Changing an antibody Fv against a bacterial carrier domain

The starting design was an antibody Fv set against a carrier domain-containing protein from a Marinilabiliales bacterium. The effects on binding described here may be plausible, but they are only predictions, as are the structures. HC and LC denote the antibody's heavy and light chains, each numbered sequentially, and residues without a chain label belong to the target.

Target: MELLINDFISKIENEFDDVAPGSVKPETKFRDHFDWTSVNALVLFSMINVEYNVTLSAEDLHKSVTVEDLFNIIVSKTNNG

Starting design: VH: QVQLKESGPGLVAPSQSLSITCTVSGFSDPNDGINWVRQPPGKGLEWLGMISGDGSTSYNSALKSRLSISKDNSKSQVFLKMNSLHTDDTARYYCARQVYTYIYYWGQGTTLTVSS VL: DIQMTQSPASLSASVGETVTITCRASGNVGDNLAWYQQKQGKSPQLLVYYTFWLKDGVPSRFSGSGSGTQYSLKINSLQPEDFGSYYCQHHYRGILTFGGGTKLEIK

A model of the two together, with the target as the first chain:
Amino acid sequence: MELLINDFISKIENEFDDVAPGSVKPETKFRDHFDWTSVNALVLFSMINVEYNVTLSAEDLHKSVTVEDLFNIIVSKTNNG
Amino acid sequence: QVQLKESGPGLVAPSQSLSITCTVSGFSDPNDGINWVRQPPGKGLEWLGMISGDGSTSYNSALKSRLSISKDNSKSQVFLKMNSLHTDDTARYYCARQVYTYIYYWGQGTTLTVSS
Amino acid sequence: DIQMTQSPASLSASVGETVTITCRASGNVGDNLAWYQQKQGKSPQLLVYYTFWLKDGVPSRFSGSGSGTQYSLKINSLQPEDFGSYYCQHHYRGILTFGGGTKLEIK
């Protein structure tokens, strides 16, 4: 299955009602753009797990700054599987 | 603010070797690459190769036997070496910083002329 | 290595016209495709990344589209400042590849 960053961005925008369409970009810093709470972090990671069958570690999150960073981790973990 | 500046010999004879230095100012991210791109007069862009923050290199397969890219992190410099020059290597040589997947920052380029 | 075939190689158009430049990849590059503009005597500048995202400051008359192996850059209502050369580019397995370029000349 080919992974597309623009599909990932769409899924993020659909997951959060307060996020305007087109406001999320590959270079978006997700901690600055979203209301970054423990609940919203869990929502994001749950979406990633459901949609991509990928579990992010705490280290993955600590090292990630942008939406593109998260996507690259997803690609890496699906390609290694 | 990221800036890149190329420095090279300007004029080199055929069969000689080229060495161009790219001086990078600004933050160096281990995941960002420094790319070398050349452009012959009146022609298109040709990617030569890149070096990532961790020192891994990749090269244009058509040129890789003649190319070497290295860096000196203590001086924030990246080096392009090219052997066995011929007149078709006459071009403007750019160094460019890749941010994530795409090149956001380009140097002004330096012209290399290969002539007898 | 993936090869990028760009067409047309050269294009003349009048101010106010809409032009489309195409790029064909020899293999599937998904949405990982960029467009650069190079004005005469200047370094290239990123216009479009990940197929259709405009870099900040790029006028909305520019738009990118495509998927798989076929991609396009469209310029609506062409302006005098739009002349120059345009290049598509992809990143694949650590390799960057540029298309051959399209020279856009304003009549």

The light chain made most of the contacts. LC Asp31, in CDR-L1, lay against Leu4 and hydrogen-bonded to Asn6 and the backbone of Ile5 and Asn6. In CDR-L2, LC Tyr50, Phe52 and Trp53 covered the helix bearing Ile5, Asn6 and Ile9 and the loop from Val24 to Pro26. Framework residue LC Tyr49 reached Pro26 and Glu27, while LC Tyr50 and HC Tyr100, in CDR-H3, met Glu68 on another helix.

The first mutant, LC H91F, replaced a CDR-L3 histidine that had no stable contact with the target. Predicted affinity increased greatly, and this became the parent sequence. The phenylalanine made no stable contact either, but HC Tyr102 now packed against Glu68 and hydrogen-bonded to it. The mutation may have helped position CDR-H3.

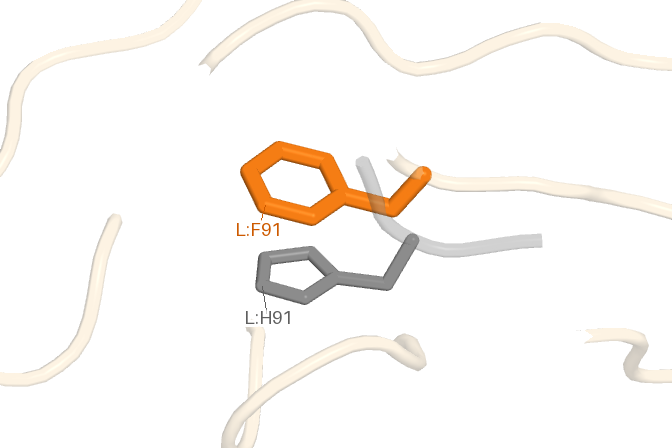
LC H91F, with no target residue near enough to draw; close-ups show old side chains in gray, new ones in orange and target residues in blue. These views use one predicted model apiece and draw its polar contacts as dashes; the text follows the consensus of the predictions, so the two can differ.

HC Y100K + LC G30V changed a tyrosine that rested on Glu68 and Asn72 and hydrogen-bonded to Asp69, plus a CDR-L1 glycine that grazed Leu4. The pair was predicted to be strongly deleterious. The lysine formed a salt bridge with Asp69 and a hydrogen bond to Thr66, and the valine packed against Glu2 and Leu4. However, the Asn72 contact disappeared, HC Tyr102 left Glu68, and LC Asp31 lost its bond to the Ile5 backbone. These losses apparently outweighed the complementary charge.

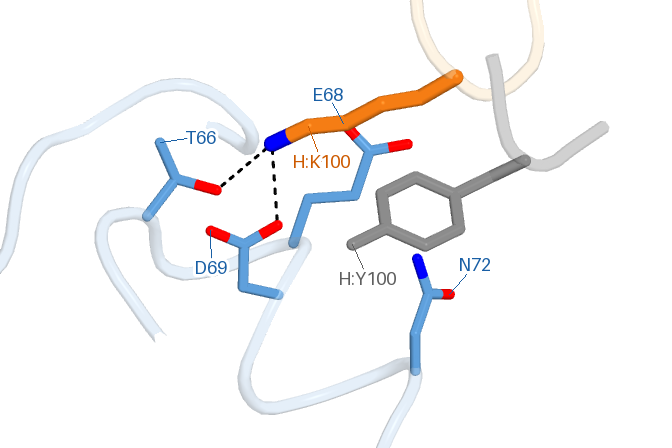
HC Y100K with Thr66, Glu68, Asp69 and Asn72.

HC Y100S + Y102H replaced both CDR-H3 tyrosines lying against Glu68. It came out behind in the prediction. The serine hydrogen-bonded to Glu68 and Asn72 but no longer met Asp69, and the histidine only brushed Glu68. Shorter side chains probably covered this helix less well, though the two effects could not be separated.

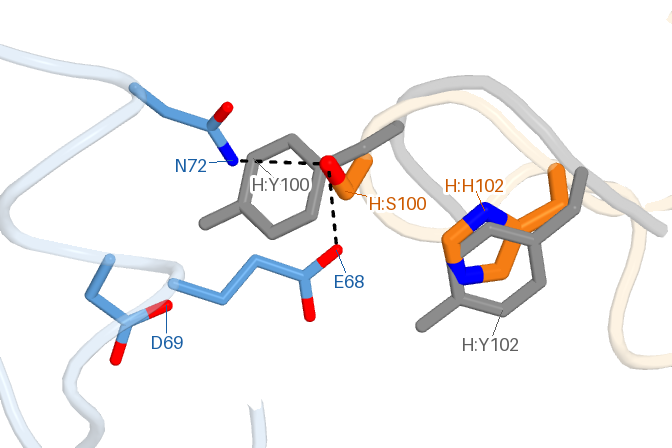
HC Y100S + Y102H with Glu68, Asp69 and Asn72.

LC D56Y removed a CDR-L2 aspartate that sat close to the like charge of Glu27. Predicted affinity decreased sharply, and the mutant could not be placed reliably on the target. Any relief of repulsion was evidently not enough; perhaps this spot suited a small polar residue better than a ring.

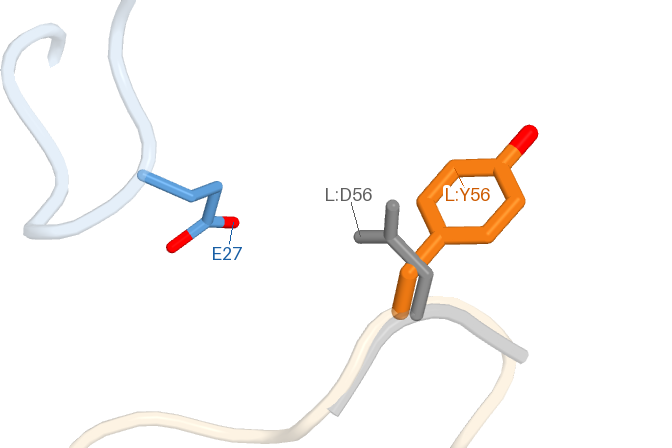
LC D56Y near Glu27, overlaid on the parent's pose.

LC Y92V + R93N altered two CDR-L3 residues with no lasting target contact. The pair was predicted to be beneficial and became the parent sequence. Neither new residue engaged the target, but LC Asn28 gained a hydrogen bond to Glu2. A shift in CDR-L1 could have contributed, as could removing an arginine, though neither explanation was isolated.

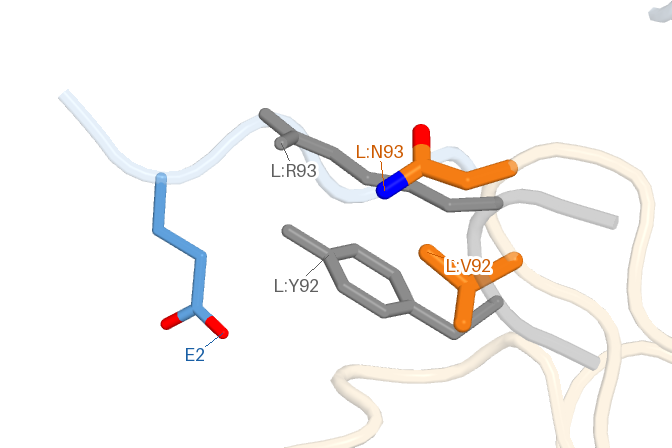
LC Y92V + R93N with Glu2.

HC Y102A removed the ring and hydroxyl that met Glu68. This mutant came out far behind in the prediction. Alanine made no stable contact, and although HC Tyr104 picked up a hydrogen bond to Glu68 and LC Lys55 paired with Glu27, these did not compensate. A bond to Glu68 from elsewhere seemed a poor substitute for tyrosine at this position.

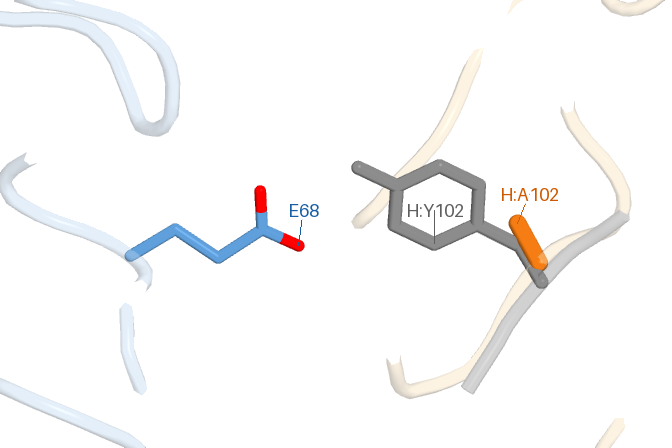
HC Y102A with Glu68.

LC D31E lengthened the aspartate that packed against Leu4 and Asn6 and bonded to both Asn6 and the neighboring backbone. The mutation was predicted to be highly deleterious. Glutamate kept the Leu4 contact and the bond to Asn6, but lost the backbone bonds and the Asn6 packing. Backbone NH groups at the start of a helix often welcome a carboxylate, and one extra methylene probably put this one out of register.

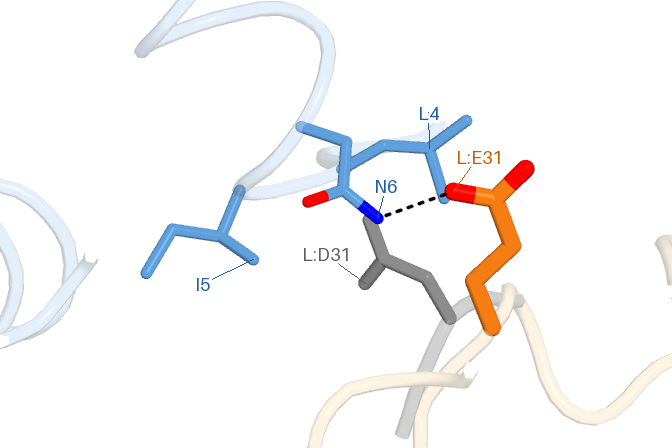
LC D31E with Leu4, Ile5 and Asn6.

HC Y100V + LC G30S replaced the tyrosine over Glu68, Asp69 and Asn72 and the glycine lightly touching Glu2 and Leu4. Predicted affinity decreased steeply, and no dependable binding pose emerged. Valine lacks tyrosine's reach and hydroxyl, while serine may have constrained a loop that needed glycine. Either could have been responsible.

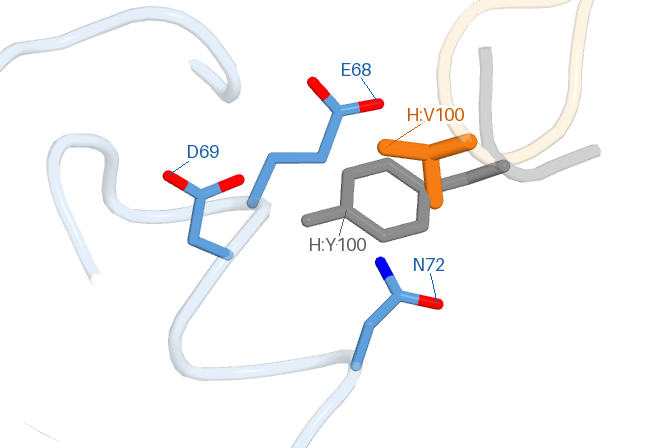
HC Y100V with Glu68, Asp69 and Asn72, overlaid on the parent's pose.

HC D29H + HC Y104D + LC F52I combined mutations at noncontacting positions in CDR-H1 and CDR-H3 with replacement of a phenylalanine resting on Asn6. It came out ahead in the prediction and was carried forward as the parent sequence. Isoleucine still packed against Asn6, so a ring seemed dispensable there. The new HC residues stayed off the target, and HC Tyr102 lost its packing on Glu68 while keeping the hydrogen bond. The contacts did not explain the gain.

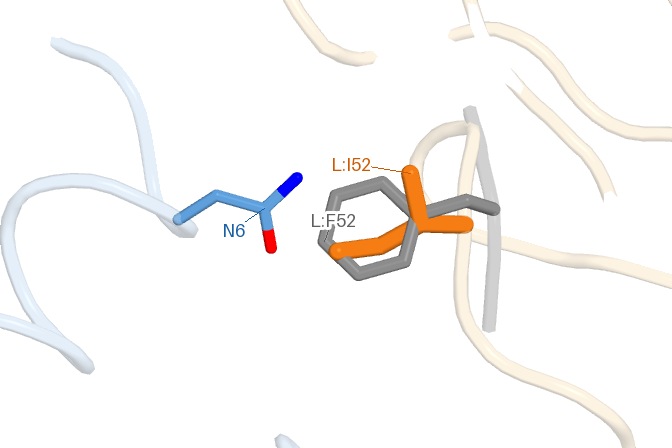
LC F52I with Asn6.

HC Y102W + LC I52L + LC D56E changed the tyrosine bonded to Glu68, the isoleucine on Asn6, and the aspartate near Glu27, which in this parent formed a salt bridge with Lys25. The combination was predicted to be strongly deleterious. Tryptophan still bonded to Glu68 and leucine still touched Asn6, but glutamate made no stable contact, and HC Tyr100 stopped packing against Asp69. The missing salt bridge and the bulkier CDR-H3 residue were both possible causes.

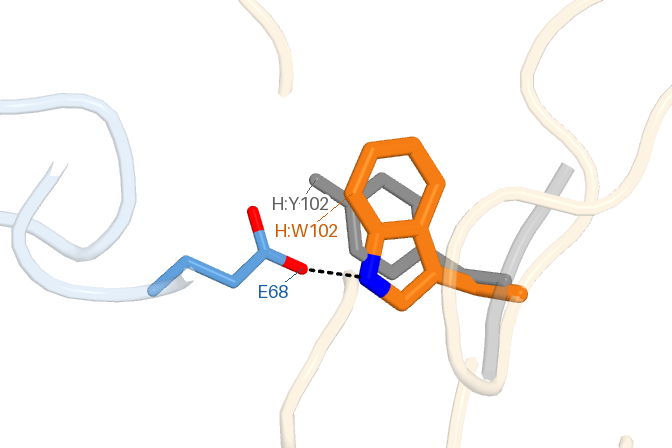
HC Y102W with Glu68.

HC Y102L, on its own, replaced the tyrosine hydrogen-bonded to Glu68. Predicted affinity decreased. Leucine, whose side chain cannot donate a hydrogen bond, only skimmed Glu68, and HC Tyr100 again lost its Asp69 packing. Hydrophobic bulk apparently could not do all of the tyrosine's work.

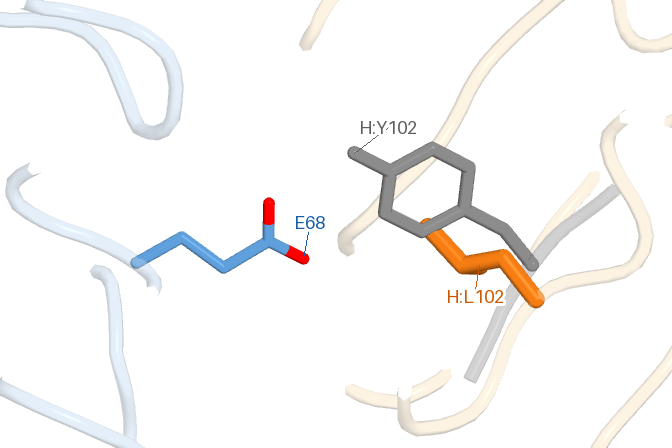
HC Y102L with Glu68.

LC D31E + Y49W changed the backbone-bonding aspartate and the framework tyrosine that lay on Pro26 and Glu27 and hydrogen-bonded to the latter. It came out far behind in the prediction, with no trustworthy pose. Since D31E alone had already been costly, this said little about the tryptophan.

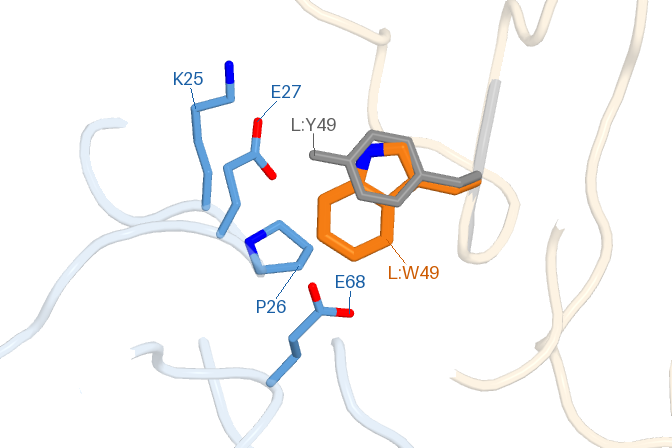
LC Y49W with Lys25, Pro26, Glu27 and Glu68, overlaid on the parent's pose.

LC W53E replaced the tryptophan that hydrogen-bonded to Asn6 and covered Ile9, Lys25 and Pro26. Predicted affinity decreased markedly, and the complex had no well-defined arrangement. Glutamate might in principle have paired with Lys25, but it offers neither a broad nonpolar face for Ile9 and Pro26 nor the indole's hydrogen-bond donor, which likely explained the loss.

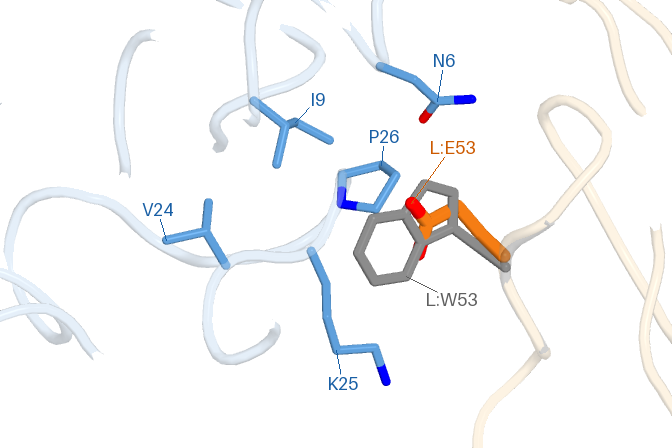
LC W53E with Asn6, Ile9, Val24, Lys25 and Pro26, overlaid on the parent's pose.

HC Y100W + LC Y50L changed the tyrosine on Glu68, Asp69 and Asn72 and another that spanned Ile5, Pro26 and Glu68, bonding to Glu68 and, through its backbone, to Asn6. The pair was predicted to be very deleterious. Tryptophan preserved its predecessor's contacts, and HC Tyr102 regained its packing on Glu68. Leucine kept the Ile5, Pro26 and Asn6 contacts but lost Glu68 entirely. That made the LC mutation the likelier cause, though it was not tested alone.

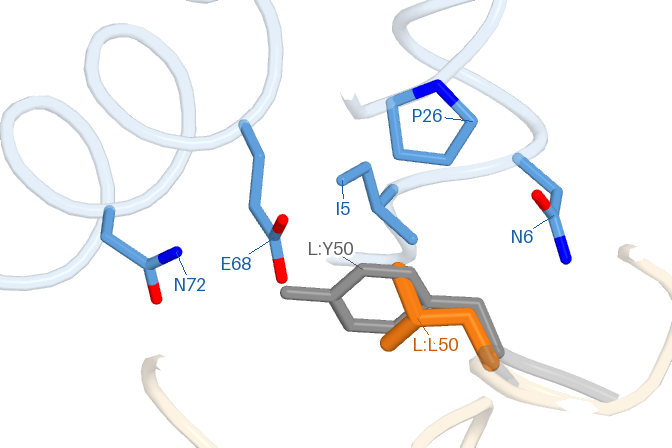
LC Y50L with Ile5, Asn6, Pro26, Glu68 and Asn72.

HC G33K added a long, charged side chain at a CDR-H1 glycine with no stable target contact. It was predicted to be neutral, and the parent sequence was retained. The lysine found no steady partner, suggesting that positive charge merely added near an acidic target offered little.

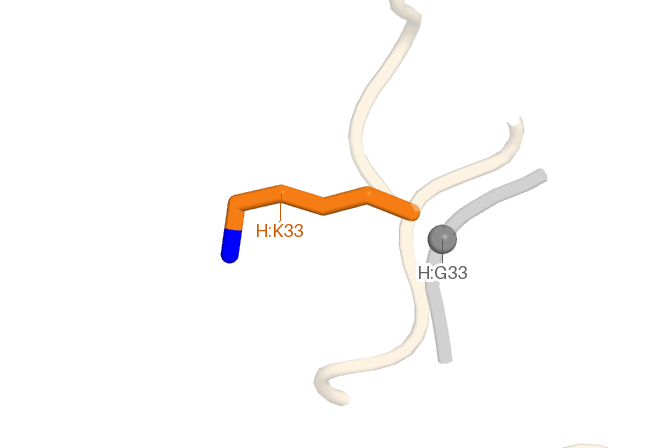
HC G33K, with no target residue near enough to draw.

HC Y102F + LC N28Y + LC D31H replaced the residues hydrogen-bonded to Glu68, Glu2 and the Ile5–Asn6 segment, respectively. This mutant came out far behind in the prediction and lacked a reliable pose. Phenylalanine has no hydroxyl for Glu68, and histidine has no carboxylate for the backbone, so several polar anchors were probably disturbed at once.

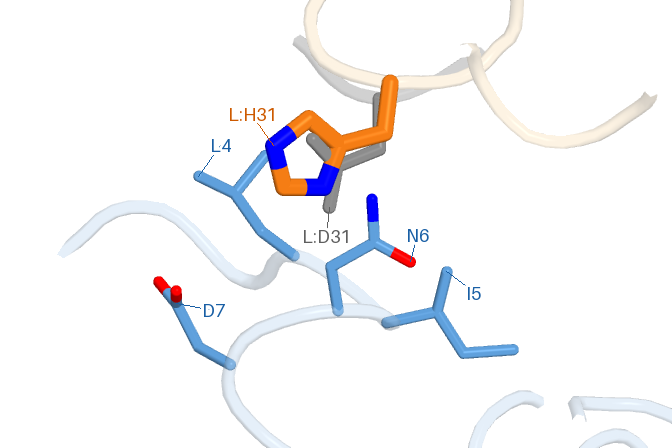
LC D31H with Leu4, Ile5, Asn6 and Asp7, overlaid on the parent's pose.

LC Y49T + Y50I replaced the neighboring tyrosines that shared Pro26 and hydrogen-bonded to Glu27 and Glu68, respectively. Predicted affinity decreased greatly, and the binding orientation was uncertain. These shorter, branched side chains probably could not both cover the proline and reach the glutamates.

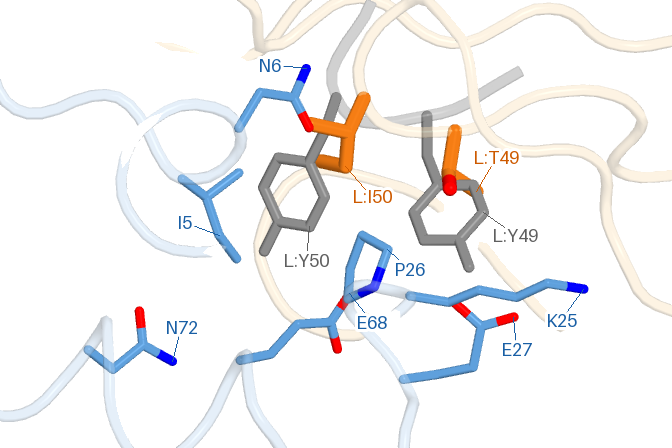
LC Y49T + Y50I with Ile5, Asn6, Lys25, Pro26, Glu27, Glu68 and Asn72, overlaid on the parent's pose.

The best design carried HC D29H + Y104D and LC F52I + H91F + Y92V + R93N. It came out far ahead of the start in the prediction, with a confidently modelled interface. Of its mutated residues, only LC Ile52 made steady contact with the target.

Final design: VH: QVQLKESGPGLVAPSQSLSITCTVSGFSHPNDGINWVRQPPGKGLEWLGMISGDGSTSYNSALKSRLSISKDNSKSQVFLKMNSLHTDDTARYYCARQVYTYIDYWGQGTTLTVSS VL: DIQMTQSPASLSASVGETVTITCRASGNVGDNLAWYQQKQGKSPQLLVYYTIWLKDGVPSRFSGSGSGTQYSLKINSLQPEDFGSYYCQHFVNGILTFGGGTKLEIK

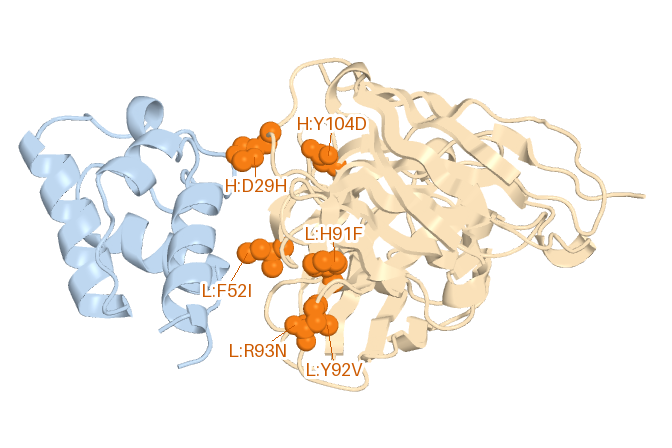
The final complex, with the target in pale blue, the binder in pale orange and side chains that differ from the start as orange spheres.

Against this target, the predictions favored aromatic side chains that could also hydrogen-bond. They favored tryptophan at LC 53 for Asn6, Ile9 and Pro26, and tyrosine at HC 102 for Glu68. Tyrosines at LC 49, LC 50 and HC 100 covered Pro26, Glu27 and the Glu68–Asn72 helix and looked worth keeping, although they were only changed in combination. Short aspartates were preferred at LC 31, against the Ile5–Asn6 backbone, and at LC 56, beside Lys25. LC Asn28 supplied a bond to Glu2, and isoleucine sufficed at LC 52.

The predictions argued against shrinking the Glu68-facing tyrosines, lengthening those aspartates, placing an acid at LC 53, or counting on added lysines to exploit the target's negative charge. They favored keeping the contact residues largely intact and adjusting positions that did not touch the target, most clearly with phenylalanine at LC 91.